# Mutating an antibody against a Rhizophagus SAM domain-containing protein

The target, a SAM domain-containing protein from Rhizophagus: MSSSASTSTDPLFEEVKGYSTEQLITYLQTKIFNFKENDFTILRNQRINGQAIVTMTQKEFSNPPFNFIYELARNLSNLIARLNNQNTSYKCLD

The starting antibody Fv, numbered sequentially along each chain (H: for heavy, L: for light, no prefix for target residues): VH: QVQLQQSGAELVRPGVSVRISCKGSGYTFTDYFMHWVKQSHAKSLEWIGVIDPEKGQTRFNQKFTGKATMTVDKSSSTAYMELARLTSEDSAIYYCARLYHVYLDYWGQGTSVTVSS VL: DIVMTQSHKFMSTSVGDRVSITCKASQDIYNGLAWYQQKPGQSPKLLIYWASKRYTGVPDRFTGSGSGTDYTLTISSVQAEDLALYYCQQFYSSTWTFGGGTKLEIK

Predicted starting complex, target first:
Amino acid sequence: MSSSASTSTDPLFEEVKGYSTEQLITYLQTKIFNFKENDFTILRNQRINGQAIVTMTQKEFSNPPFNFIYELARNLSNLIARLNNQNTSYKCLD
Amino acid sequence: QVQLQQSGAELVRPGVSVRISCKGSGYTFTDYFMHWVKQSHAKSLEWIGVIDPEKGQTRFNQKFTGKATMTVDKSSSTAYMELARLTSEDSAIYYCARLYHVYLDYWGQGTSVTVSS
Amino acid sequence: DIVMTQSHKFMSTSVGDRVSITCKASQDIYNGLAWYQQKPGQSPKLLIYWASKRYTGVPDRFTGSGSGTDYTLTISSVQAEDLALYYCQQFYSSTWTFGGGTKLEIK
Repeated sequence: MSSSASTSTDPLFEEVKGYSTEQLITYLQTKIFNFKENDFTILRNQRINGQAIVTMTQKEFSNPPFNFIYELARNLSNLIARLNNQNTSYKCLD
Repeated sequence: QVQLQQSGAELVRPGVSVRISCKGSGYTFTDYFMHWVKQSHAKSLEWIGVIDPEKGQTRFNQKFTGKATMTVDKSSSTAYMELARLTSEDSAIYYCARLYHVYLDYWGQGTSVTVSS
Repeated sequence: DIVMTQSHKFMSTSVGDRVSITCKASQDIYNGLAWYQQKPGQSPKLLIYWASKRYTGVPDRFTGSGSGTDYTLTISSVQAEDLALYYCQQFYSSTWTFGGGTKLEIK
């Protein structure tokens, strides 16, 4: 299991969930993921905002209309899983 | 008590290369991307680039491609930036700064590089 | 590259005054803007991110506002310790750029 360098640097789940599409893309660009410009165009065209992306799966990223390459889809899925674990871990503390 | 401690001032002649170090302490070094920023003596700020200290992957401002290179040494929690073939235009203060979320929350004290003929 | 313009290089004010520092982007940056303060002899320090969100520990007198291309940092009651250079910076694009800086002088 490969640990991401950004695990402790992720923003709060609720902050990401509130992002507009442009804020989400801005945040994603701070990650050294293998994005191409067309990937961002797809996110814009589908109006994916923070509320939407935190519910998305690797399978959704890999299929139409996104068709992201495996590496990008996995990186996004892992980020989303980490963000959701913040919420779950908070509930499980004490 | 996050600290970024940079190497000392450099006075060098044109054409030489210099390597600046930035040691991170008080946090898990590989969890935070490291950025480098140039401040000219006219006080203008320029973003140089970013390194993922876990994977060693980098992204550069195109203006600095071929001028700057970035590396890390995980075992010493130290980031490095090398500036090649220095000219008087490279005389500046260089900062390392830690990325948190979308902003630079902690900065090194700066390293002055002076290139004199 | 996105050009960030701070039209005033110098501003002079008195303790207790309200001052506003402006920053204009060459295109929409969708609030992807930070403000940094650099006191004499120090490194820059973050004040504001996402155009209006105050960083932890930053006094309430610092307020960020604006949208689109036009952004403002307001200090509601300037204090002597606010003598500094103030920079806006966009983080919207993959190449980050800074404004030219505004030096706030306390008379």

All structures and binding changes here are a computational model's predictions, not measurements.

## Design 1: H:D52L and L:W50L

Problem: Would H:D52L with L:W50L hurt how the binder sticks to the target?

Solution: Yes, the pair is predicted to hurt badly. In the starting design, L:W50 in CDR-L2 rests against target residues Y19, Q23 and T26, while H:D52 in CDR-H2 only grazes I32. The double mutant has no reliable pose. Losing the broad tryptophan ring is a plausible cause, but this design cannot separate the mutations.

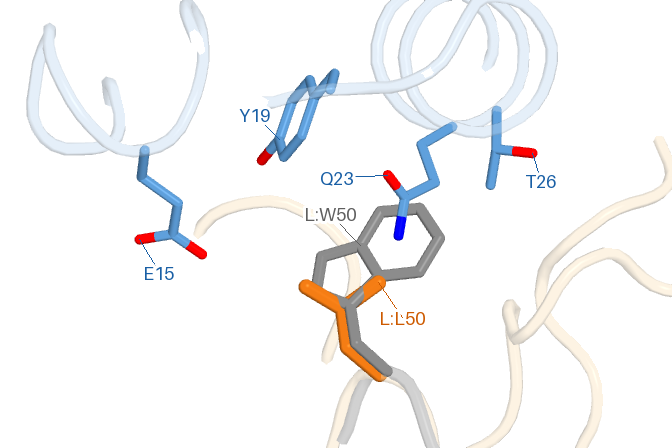
L:W50L laid onto the earlier pose, with the old side chain gray, the new one orange, and target residues E15, Y19, Q23 and T26 blue. Each close-up shows one of several predicted models, with close polar atoms joined by dashes; only those that persist from model to model count as bonds in the text.

## Design 2: L:W50M

Problem: Can I order L:W50M without worrying about losing binding?

Solution: No, predicted binding drops sharply. Methionine is hydrophobic but flexible, and probably cannot replace the flat surface that tryptophan offers Y19, Q23 and T26. The model cannot place this binder with confidence.

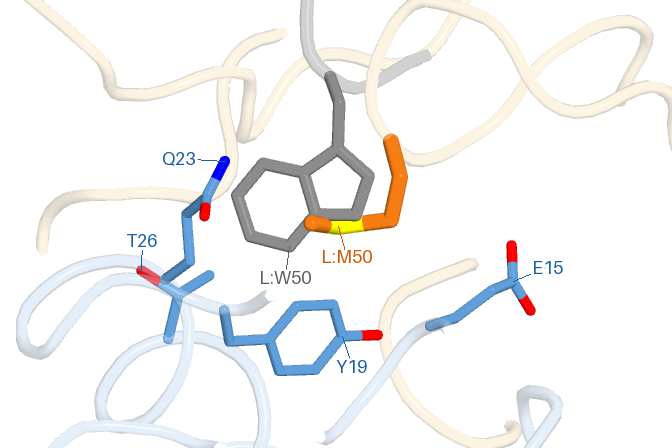
L:W50M beside target residues E15, Y19, Q23 and T26.

## Design 3: L:W50Y

Problem: Is there any binding benefit from L:W50Y?

Solution: None. It is a large predicted liability. Tyrosine keeps an aromatic ring, yet no dependable pose emerges. This suggests that the patch around Y19, Q23 and T26 needs the size and shape of tryptophan's fused rings.

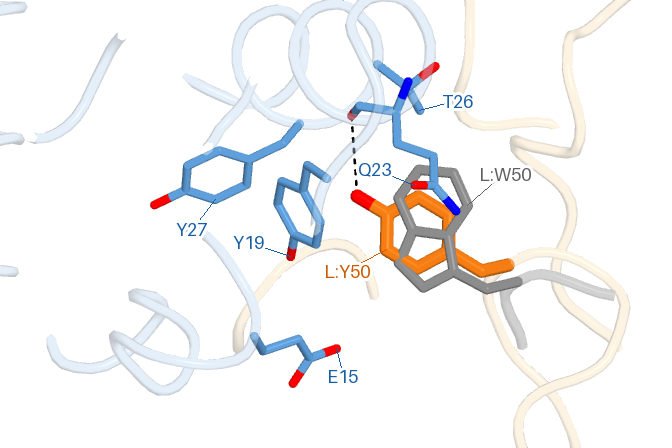
L:W50Y with target residues E15, Y19, Q23, T26 and Y27.

## Design 4: H:Y100N and L:W50I

Problem: Is binding gained or reduced with H:Y100N and L:W50I?

Solution: Greatly reduced, the model predicts. H:Y100 in CDR-H3 only brushes S8 beforehand, whereas branched isoleucine replaces the well-packed L:W50. The pose becomes uncertain. Tryptophan's loss could explain this, though H:Y100N may contribute. The starting sequence remains the working design.

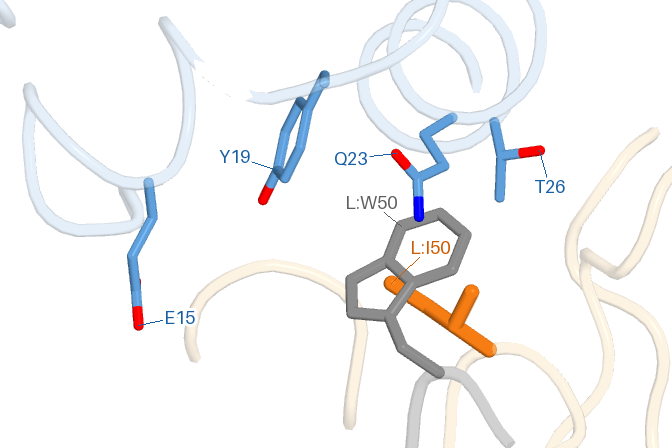
L:W50I near target residues E15, Y19, Q23 and T26.

## Design 5: H:H101L

Problem: H:H101L would impair recognition of the target. True?

Solution: Not true; predicted recognition improves greatly. This CDR-H3 histidine packs against P11 and E15 and hydrogen-bonds to E15 and Y19. Leucine gives up those bonds and settles against the helical residues L12 and E15. Elsewhere, L:Y30 leaves E22.

Polar groups pay a price for leaving water, so nonpolar packing here may be worth more than histidine's hydrogen bonds. H:H101L is carried into the working design.

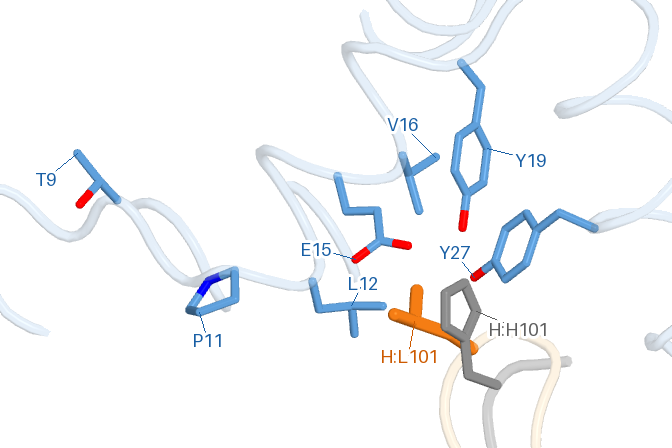
H:H101L among target residues P11, L12, E15, Y19 and Y27.

## Design 6: H:L101E

Problem: Is the binder worse after H:L101E than the working design is?

Solution: Yes, it is predicted to bind worse. Glutamate trades leucine's packing for contact with P11 and a hydrogen bond to Y19, and its negative charge sits close to E15, where repulsion is likely.

The pose also shifts. H:Y32 and H:Y100 meet T9 and L:Y30 returns to E22, but hydrogen bonds break from H:K55 to N75 and from H:R59 to the K31 backbone.

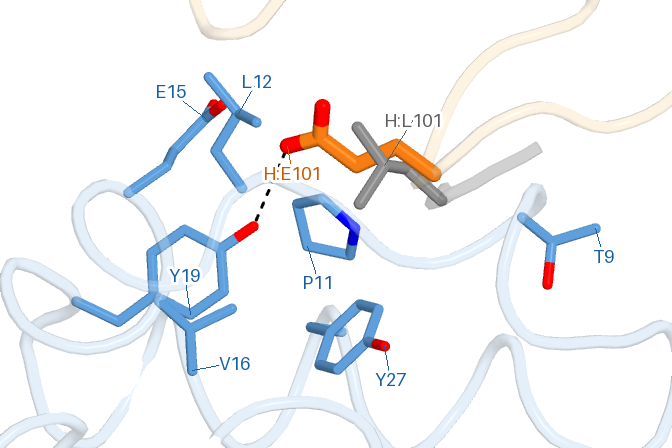
H:L101E with target residues T9, P11, L12, E15 and Y19.

## Design 7: H:R59Q and H:L101P

Problem: Would H:R59Q with H:L101P weaken the binder's hold?

Solution: Yes, severely, according to the prediction. H:R59 in CDR-H2 hydrogen-bonds to the backbone of Q29 and K31, which the shorter glutamine may not reach. Proline removes the leucine lying against L12 and E15 and constrains the loop. With no trustworthy pose, both explanations stay tentative.

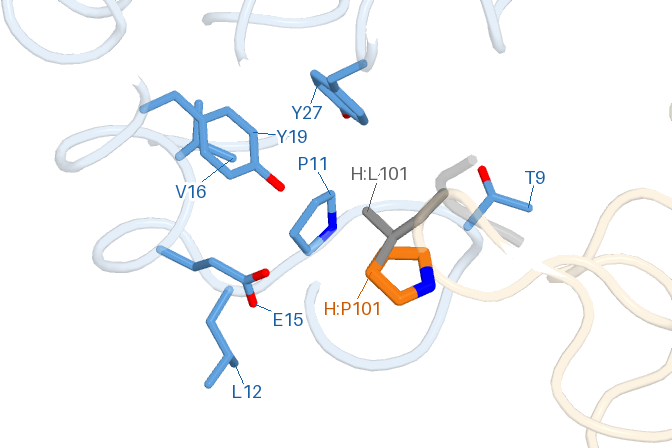
H:L101P beside target residues P11, L12, E15, V16 and Y19.

## Design 8: H:L101P

Problem: Can I order H:L101P alone without risking binding?

Solution: No, binding is expected to fall steeply even with H:R59 intact. Proline rests on P11 instead of L12 and E15, and H:K55 loses its bond to N75. New packing of H:Y32 on S8, H:V102 on T30 and L:Y30 on E22 does not compensate. Proline's rigid ring may hold CDR-H3 in an unhelpful shape.

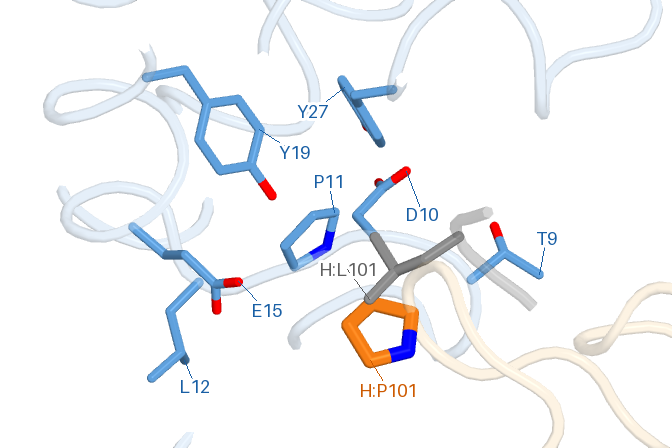
H:L101P near target residues D10, P11, L12, E15 and Y19.

## Design 9: H:L101W

Problem: Does H:L101W bring any binding benefit?

Solution: None; the model sees a major liability. Tryptophan lies against P11, E15 and Y27 and hydrogen-bonds to Y19. H:V102 gains T30, and L:Y30 and L:Y92 engage E22. However, leucine's packing on L12 disappears, as does the H:R59 bond to the K31 backbone. The bulky ring may make its contacts at the expense of the overall fit.

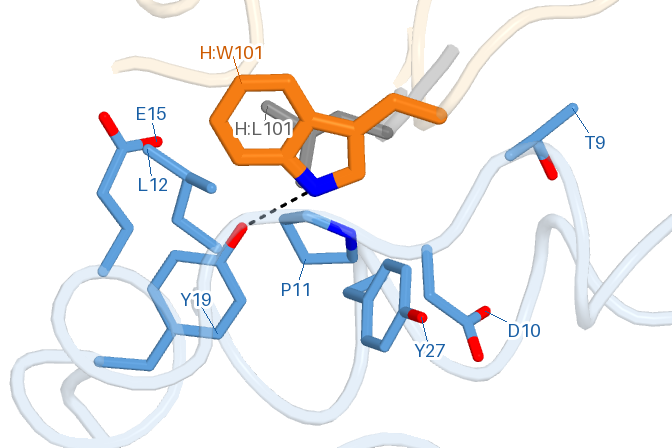
H:L101W among target residues P11, L12, E15, Y19 and Y27.

## Design 10: H:L101I and L:S93K

Problem: Is binding gained or reduced with H:L101I and L:S93K?

Solution: Reduced, by prediction. Isoleucine keeps L12 but leans on Y27 in place of E15. In CDR-L3, the new lysine only skims Q29, as serine does, while L:Y92 gains a backbone hydrogen bond with Q29. These contacts do not explain the drop, and neither mutation can be singled out.

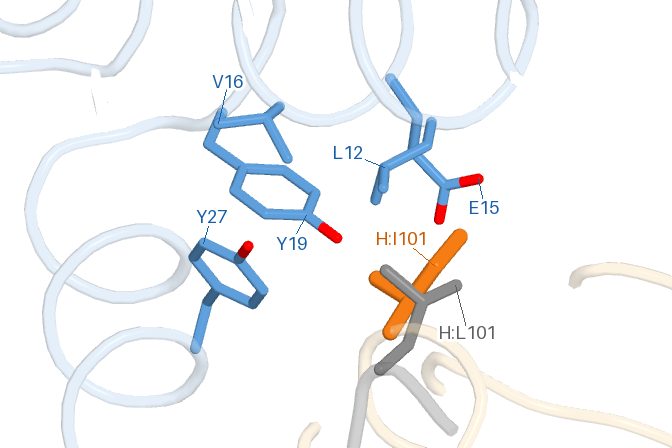
H:L101I with target residues L12, E15, V16, Y19 and Y27.

## Design 11: H:V102Y

Problem: H:V102Y would impair recognition of the target. True?

Solution: True, modelled recognition is heavily impaired. H:V102 in CDR-H3 sits against Y27, and with tyrosine there the model finds no convincing pose. A space that suits compact valine may be too tight for an aromatic ring.

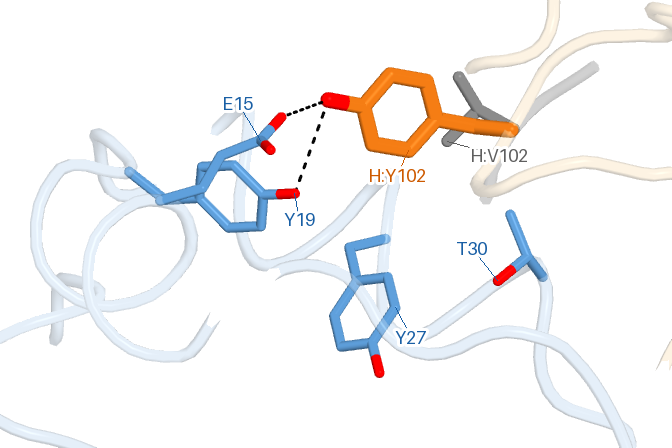
H:V102Y beside target residues E15, Y19, Y27 and T30.

## Design 12: H:V50F

Problem: Does H:V50F make a worse binder than the working design?

Solution: Yes, computed binding is weaker. Both valine and phenylalanine at this CDR-H2 position pack against I32, but H:K55 loses its hydrogen bond to N75 and L:S94 its backbone bond with Q29. The extra bulk may nudge other parts of the interface apart.

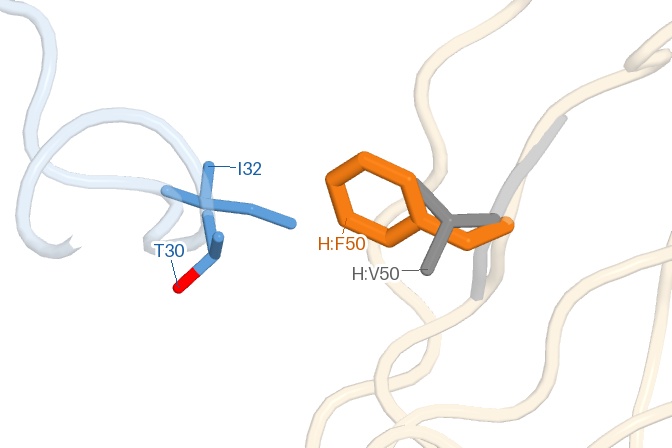
H:V50F with target residues T30 and I32, the old binder laid onto the new pose.

## Design 13: L:Y92W

Problem: Would L:Y92W hurt how the binder sticks?

Solution: Yes, it is predicted to hurt. In the working design, L:Y92 in CDR-L3 makes only glancing contact with E22, T26, Q29 and R44. With tryptophan, this position gains a backbone hydrogen bond with Q29, while H:R59 loses its bond to the K31 backbone. That may be a poor trade, though the contacts leave the cause unclear.

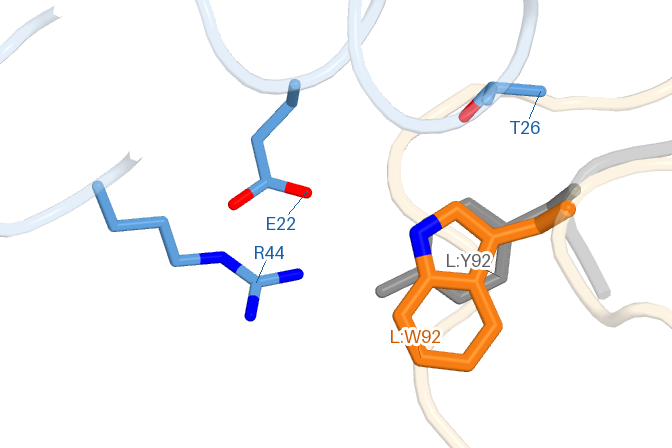
L:Y92W near target residues E22, T26 and R44.

## Design 14: L:F91R

Problem: Can I order L:F91R and expect to keep binding?

Solution: No, a large loss is predicted. L:F91 in CDR-L3 presses on T26, a helical residue that L:W50 also touches. The arginine variant cannot be placed reliably, perhaps because it would bury a charge where a nonpolar ring fits.

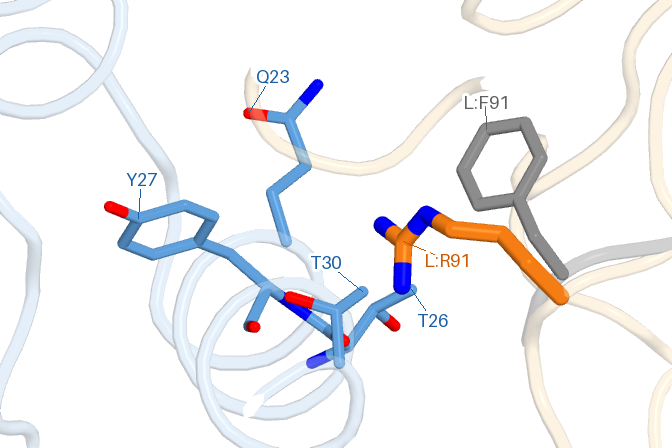
L:F91R laid onto the earlier pose, with target residues Q23, T26, Y27 and T30.

## Design 15: H:F33D and H:L101G

Problem: Is there any binding benefit from H:F33D with H:L101G?

Solution: Yes, a predicted benefit. H:F33 in CDR-H1 packs against K31 and I32, whereas aspartate just brushes T30 and K31. Glycine gives up leucine's packing and only lightly touches L12, Y27 and T30. L:S94 also loses its backbone bond with Q29.

These thinner contacts do not explain the gain. Aspartate may complement the positive charge of K31, and glycine may let CDR-H3 settle more comfortably, but neither mutation is tested alone. Both join the working design.

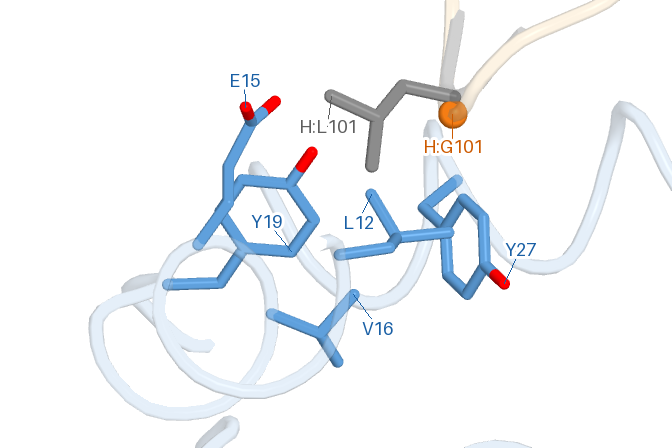
H:L101G among target residues L12, E15, V16, Y19 and Y27.

## The resulting sequence

Design 15 is the best overall. It differs from the start by H:F33D and H:H101G and is predicted to bind far better, with moderate confidence in the modelled interface.

Its sequence: VH: QVQLQQSGAELVRPGVSVRISCKGSGYTFTDYDMHWVKQSHAKSLEWIGVIDPEKGQTRFNQKFTGKATMTVDKSSSTAYMELARLTSEDSAIYYCARLYGVYLDYWGQGTSVTVSS VL: DIVMTQSHKFMSTSVGDRVSITCKASQDIYNGLAWYQQKPGQSPKLLIYWASKRYTGVPDRFTGSGSGTDYTLTISSVQAEDLALYYCQQFYSSTWTFGGGTKLEIK

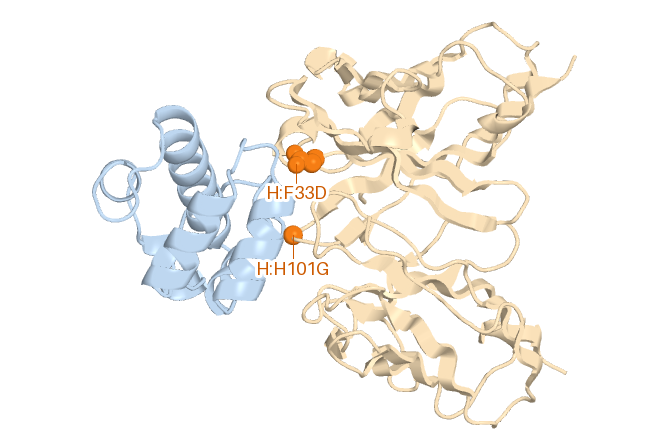
The whole final complex, with the target pale blue, the binder pale orange, and the changes H:F33D and H:H101G as orange spheres.

## What this target wants from a binder

The predictions favor aromatic packing from the light chain: L:W50 against Y19, Q23 and T26, and L:F91 against T26. From the heavy chain they favor compact hydrophobic side chains, with H:V102 on Y27 and H:V50 on I32.

Polar contacts complete the final model. H:R59 hydrogen-bonds to the Q29 and K31 backbone, H:K55 bonds to N75, and H:D31 forms a salt bridge with R82. H:Y100 both packs against L12 and bonds to its backbone.

At H:101, the predictions favor leucine or, better still, glycine paired with H:D33. Histidine, glutamate, proline and tryptophan all lean on P11 and fare worse than leucine. The predictions also argue against replacing L:W50, putting arginine at L:91, enlarging L:Y92 to tryptophan, or swapping either valine for an aromatic residue.